A histidine sits on a strand of ribosome-binding factor A, the target of this small helical binder. Its ring can offer a flat face to a neighbor or take part in hydrogen bonds, and nearby lies a helix lined with leucines and isoleucines.

Target sequence: MANDIKLERAQSTILRELNLILQREFPDSEFVNSISVHEVRLTNDMSQAKVYYSSMDSEANLGDIEEELKEYAKEIRMLLASRVEMRSVPELKFEYDKSLENANKIEEILKEIK

Starting binder sequence: HNERERRRLLRIIDKAEEYAKEIPHEELRELFQALARRARRAQTPEAKRKFIRIFLKFFHALKPEAAAELRRELQ

Folding the sequences together gives this model.
Amino acid sequence: MANDIKLERAQSTILRELNLILQREFPDSEFVNSISVHEVRLTNDMSQAKVYYSSMDSEANLGDIEEELKEYAKEIRMLLASRVEMRSVPELKFEYDKSLENANKIEEILKEIK
Amino acid sequence: HNERERRRLLRIIDKAEEYAKEIPHEELRELFQALARRARRAQTPEAKRKFIRIFLKFFHALKPEAAAELRRELQ
């Protein structure tokens, strides 16, 4: 119960700060600045975080995004560490969230039937 | 108190799934069902609320009264 509250708070904090980092700290990146983080899942010991993301550019190649995230992962984690008050900042594992592509498809269909 | 909020969000998701089943357009039905399933699988109330909001943003175009009802429950 108390541990669950602490985990939820940490997950929410990391979610917010990662979105700010990705949006603001990589203006010259080709793909990283188009990413939106939608959920963060921490392990119970807070050593690892799964970061569920989507791309705001529906035409972006997922492989290229994954490659760039892998290249920047260390820098993203270091920036996160400078922004959060945690004893140990988790390693980040980025995972593409395909379910958010559904929102884009809904919008397209709705435009067509109007 | 997280438990109360989680139960409230699950009730809203249940209703969203029921509304999605009734969408006549097959492709839209499947896409709304997928969004509702994502909301259910989200592990935090914050993430559940996010996916519910996405669902309702678009569902409003199909059933504005039902979307408004669920939006009120979300608040």
């Amino acid at each position: 119960m108390a541990n669950d509250i602490k985990l939820e708070r940490a997950q929410s904090t990391i979610l917010r700060e990662l979105n700010l980092i990705l949006q603001r700290e990589f203006p010259d990146s080709e793909f990283v600045n188009s990413i939106s983080v939608h959920e963060v899942r921490l392990t119970n010991d807070m050593s690892q975080a799964k970061v569920y993301y989507s791309s705001m550019d529906s035409e972006a190649n997922l492989g290229d995004i994954e490659e760039e995230l892998k290249e920047y992962a260390k820098e993203i984690r270091m920036l996160l560490a400078s922004r959060v008050e945690m004893r140990s900042v988790p390693e980040l594992k980025f995972e593409y969230d395909k379910s958010l592509e559904n929102a884009n498809k809904i919008e397209e269909i709705l435009k067509e039937i109007k | 108190h997280n438990e109360r909020e989680r139960r409230r969000l699950l009730r809203i998701i249940d209703k969203a799934e029921e509304y999605a089943k009734e969408i006549p357009h097959e492709e839209l039905r499947e896409l709304f069902q997928a969004l509702a399933r994502r909301a259910r699988r989200a592990q935090t109330p914050e993430a559940k609320r996010k996916f519910i909001r996405i669902f309702l943003k678009f569902f409003h175009a199909l059933k504005p009264e039902a979307a408004a009802e669920l939006r009120r429950e979300l608040q």

That histidine is the target's H38, and at the start it met the binder's K50 and F51. The binder's L28, L31, F32 and F58 gathered around I106 on the target helix, while its R38 formed salt bridges with the target's E39 and D97. All structures and outcomes here were predicted by a model, and none was checked by experiment. Every replacement was in the binder, and each variant was built on, and compared with, the best design so far: the incumbent.

The first variant combined R41E, A42M and A47N, and it ranked worse. In the binder's loop, M42 leaned on the target's E39, and E41 kept a backbone hydrogen bond to the target's R41. On helix 3, N47 traded alanine's contact with E39 for a hydrogen bond to the backbone of H38. Elsewhere, the binder's R6 lost its salt bridge to the target's E8, which may have offset the gains. The starting design stayed.

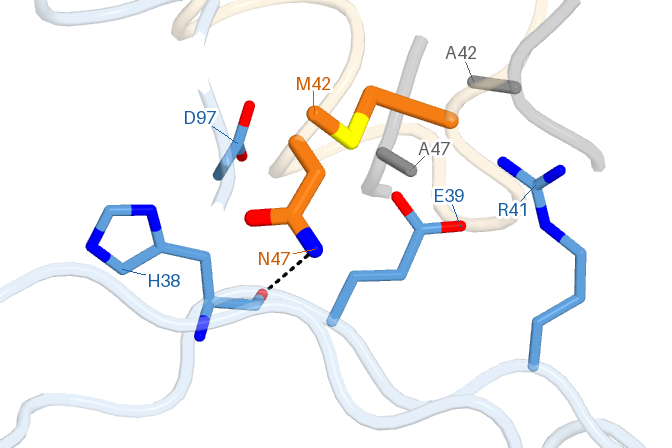
A47N and A42M near the target's H38, E39, R41 and D97, with old side chains gray, new ones orange and target residues blue. Only one of the repeated predictions is pictured each time, with dashes for its possible hydrogen bonds; the text counts only contacts that most of the models share.

T44L came alone, and its predicted effect was positive. The loop threonine had only grazed the target's E8, Q11 and E39, whereas leucine rested against E8 and Q11. Those residues have polar tips but hydrocarbon stems, which a longer nonpolar side chain could plausibly cover. This became the incumbent.

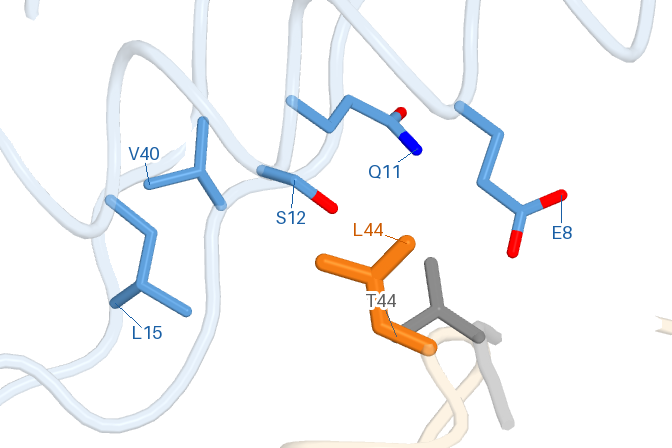
T44L beside the target's E8, Q11, S12, L15 and V40.

With K50F, F51W and I54E, all on helix 3, the design was predicted to bind better. F50 gave up lysine's hydrogen bonds to the target's H38 and V37 backbone, but lay against both H38 and L100. W51 kept phenylalanine's contacts with H38 and S99 and extended to D97 and L100, while the binder's E54 stayed at the margin. Broad aromatic coverage seems to have outweighed the lost bonds, though no replacement could be credited separately. All three were carried forward.

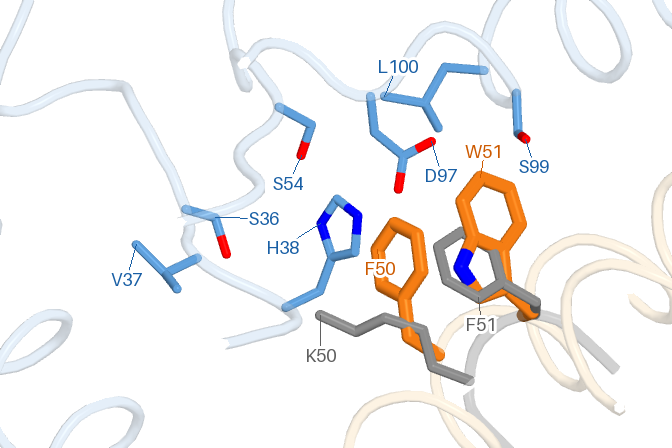
F51W and K50F among the target's S36, V37, H38, S54, D97, S99 and L100.

Next came E27T, E46Q and A47R, which ranked far worse. On helix 2, T27 still met the target's I109. Q46 lost glutamate's hydrogen bond to the target's S12, and R47 left E39 to lie against H38 and bond to its backbone. The missing bond or arginine's bulk may have mattered, but these modest shifts hardly explained so large a fall.

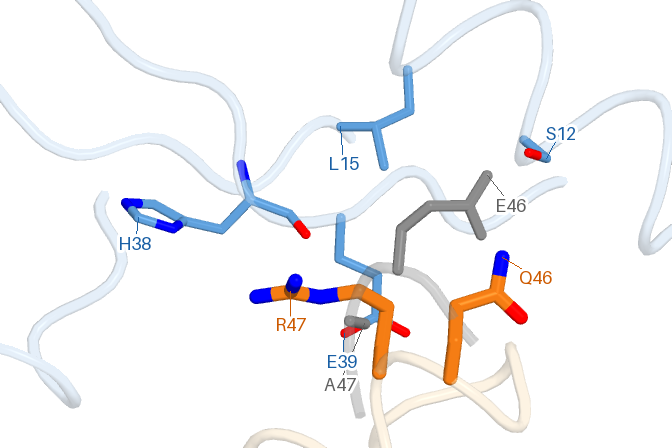
A47R and E46Q with the target's S12, L15, H38 and E39.

A variant carrying N2H, F50Y and E54R was predicted to bind worse. H2, on helix 1, moved against the target's E8. Y50 preserved the contacts with H38 and L100 and added a hydrogen bond to the target's S54, while the binder's R54 only brushed L100. The contacts gave no clear reason for the decline, and the incumbent stood.

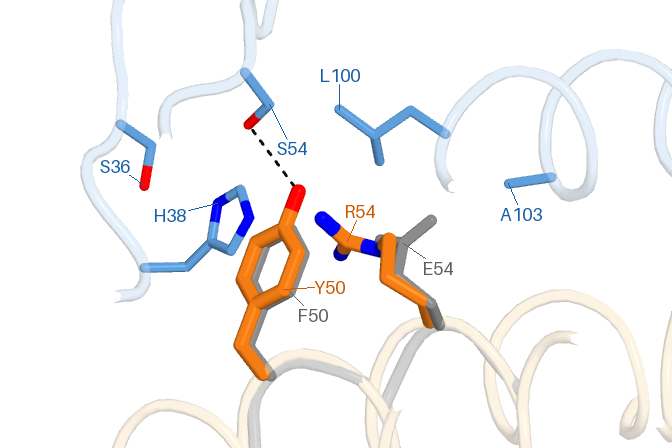
F50Y and E54R near the target's S36, H38, S54, L100 and A103.

For L28V, A42I and E54R together, the predicted effect was strongly negative. The model could not place this binder reliably, so there were no new contacts to read. L28 had spanned the target's I106, I109 and L110, and a shorter valine might have left a gap there. The other two positions had been peripheral, but could not be ruled out.

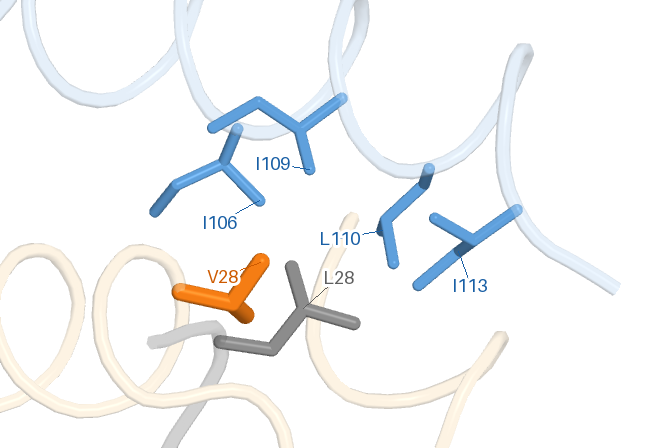
The site of L28V, with the target's I106, I109, L110 and I113.

The combination of R6K, A47T and R49E ranked better. K6 formed a salt bridge with the target's E8, which R6 no longer held in the incumbent. T47 hydrogen-bonded to the backbone of H38 and nestled against both H38 and E39, while position 49 remained out of contact. Asparagine and arginine at 47 had made that bond in losing variants, so any advantage of threonine may have come from its compact shape, which also preserved the E39 contact. This became the new incumbent.

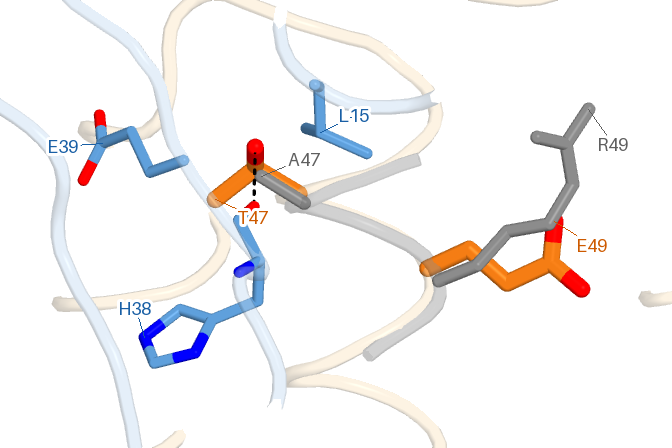
A47T and R49E, shown with the target's L15, H38 and E39.

L44I, E46D and L62F were together predicted to weaken binding. I44 touched the target's E8 and Q11 much as leucine had, but D46, a carbon shorter than glutamate, no longer reached S12. On helix 3, F62 settled against the target's L110 while the binder's L28 lost hold of it, so the added ring may merely have displaced an existing contact. None of these was kept.

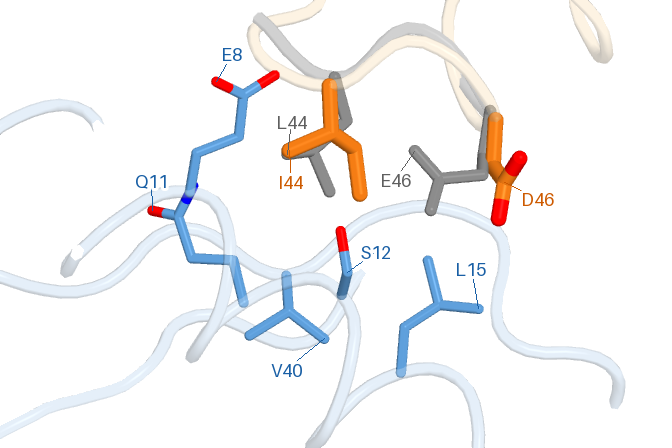
L44I and E46D by the target's E8, Q11, S12, L15 and V40.

The variant with E27D, F50M and E54R ranked far below the incumbent. The shorter D27 scarcely reached the target's I109. M50 held H38 but not L100, the binder's R54 only skimmed both, and its W51 lost the target's D97. A flexible methionine may have covered this patch less well than a flat ring. Every variant with E54R had lost, though it was never tried alone.

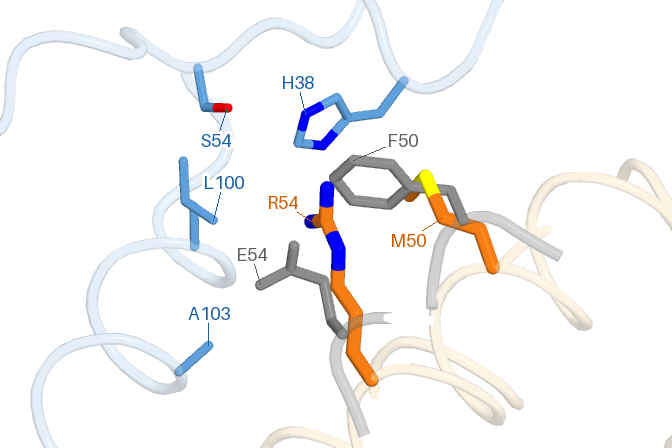
F50M and E54R alongside the target's H38, S54, L100 and A103.

N2Y, L35M and F58Y had a large negative predicted effect. Y2 stayed marginal at the target's E8, and M35 met I106 as leucine had on helix 2. On helix 3, Y58 retained A103, I106 and E107 but lost L110, and the binder's T47 and W51 no longer sat snugly against H38. Tyrosine's hydroxyl may have fitted poorly on this largely nonpolar face and shifted the helix.

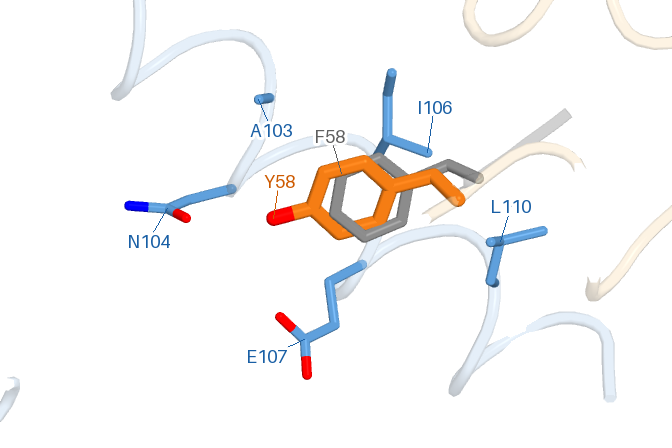
F58Y against the target's A103, N104, I106, E107 and L110.

A design bearing F32V, F58L and L62E was predicted to bind far worse. V32 lost the target's I106, L58 kept only a faint touch on L110, and E62 made no lasting contact. The binder's E27, L28 and L31 also shed contacts with the same target helix. Shrinking two aromatic side chains probably hollowed out the hydrophobic center, and a new salt bridge from the binder's E46 to the target's R16 did not compensate.

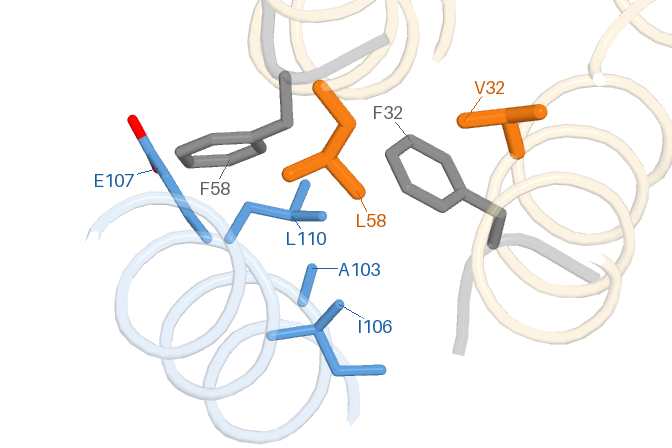
F58L and F32V facing the target's A103, I106, E107 and L110.

Combining A34I, E46L and F58V also ranked far worse, and left the binder's position uncertain. A34, on helix 2, had only skirted the target's N102. Leucine at 46 could not supply glutamate's hydrogen bond to S12, and valine at 58 was presumably too small to stretch from the target's A103 to L110. Any of the three could have contributed.

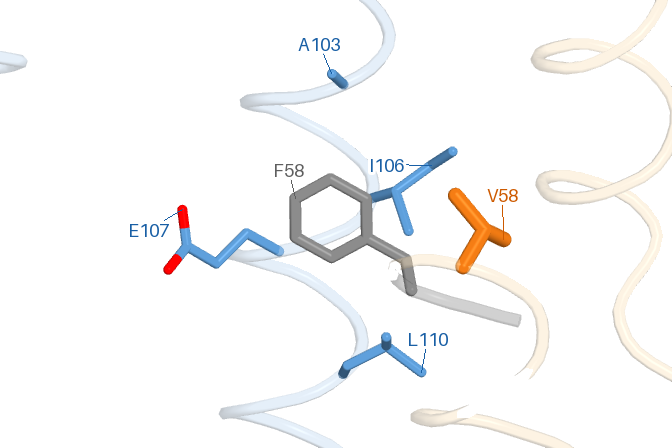
F58V with the target's A103, I106, E107 and L110, the variant laid onto the earlier design's pose.

P45F, E54Y and L62F were predicted to weaken binding sharply. Y54 gained contact with the target's L100 and A103, and F62 with L110. F45, however, found no steady partner, and the binder's K6 lost its salt bridge to E8. Proline often suits the start of a helix, so removing it may have unsettled helix 3, though the contacts alone did not account for the size of the drop.

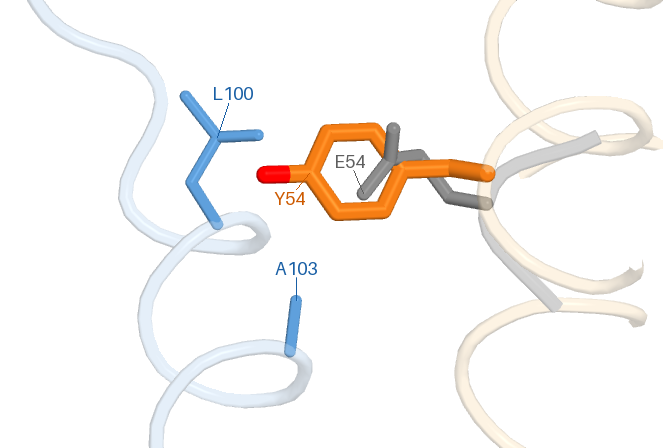
E54Y next to the target's L100 and A103.

With A16M, L31F and F58Y, the ranking was again far worse. M16, on helix 1, stayed clear of the target. F31 kept the target's I106 but lost N102 and K105, while Y58 lost I106 and L110. The binder's F32 and L35 came away from I106 too, suggesting that the bulkier side chains disrupted a close fit around that isoleucine.

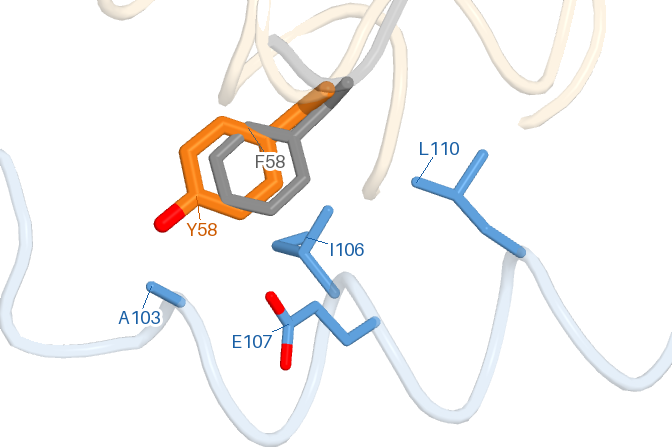
F58Y beside the target's A103, I106, E107 and L110.

The predicted effect of A34N, L44T and W51L was strongly negative, and no dependable complex emerged. L44T undid the replacement that had helped on its own at the target's E8 and Q11. W51L removed the broad ring spanning H38, D97, S99 and L100. Thinning both patches was a likely cause, although N34 might have played a part.

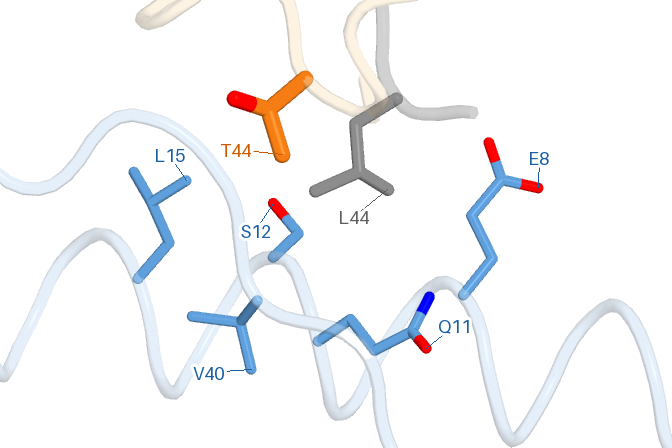
The site of L44T, with the target's E8, Q11, S12, L15 and V40.

L44M, E46Q and A61E ranked far worse. M44 left the target's E8 and spread across Q11, S12, L15 and E39. Q46 kept the S12 hydrogen bond and reached L15, while E61, on helix 3, met L110 and formed a salt bridge with the target's K114. The binder's W51 lost H38, which may have been costly, but the otherwise richer contacts left the result largely unexplained.

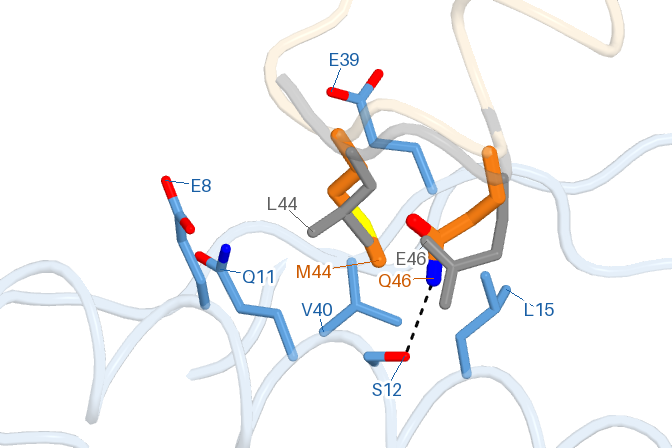
L44M and E46Q among the target's E8, Q11, S12, L15, E39 and V40.

The best design was therefore the incumbent carrying R6K, T44L, A47T, R49E, K50F, F51W and I54E. It ranked far better than the start, and its interface was modelled with confidence.

Final binder sequence: HNEREKRRLLRIIDKAEEYAKEIPHEELRELFQALARRARRAQLPETKEFWIREFLKFFHALKPEAAAELRRELQ

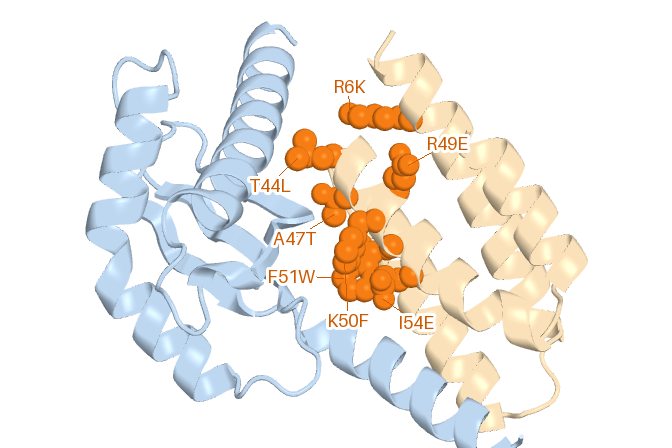
The whole final complex, with the target pale blue, the binder pale orange and side chains that differ from the start as orange spheres.

For this target, the predictions favored a closely fitted nonpolar surface against I106, I109 and L110, built from the binder's L28, L31, F32, L35 and F58, with E27 beside I109. Around the target's H38 and L100 they favored the binder's aromatic F50 and W51, with a small, polar T47 bonding to the strand backbone. Leucine at binder position 44, against the target's E8 and Q11, was the only gain isolated by a single replacement. The favored design also paired the binder's K6 with E8, its E46 with S12, and its R38 with E39 and D97.

The predictions argued against shrinking the binder's L28, F32, F50, W51 or F58, enlarging L31, putting tyrosine at 58 or arginine at 54, and replacing E46, although each was tried only alongside other replacements. Extra contacts at the rim were repeatedly not enough, and the predictions favored keeping the fit around the target's I106 and H38 intact.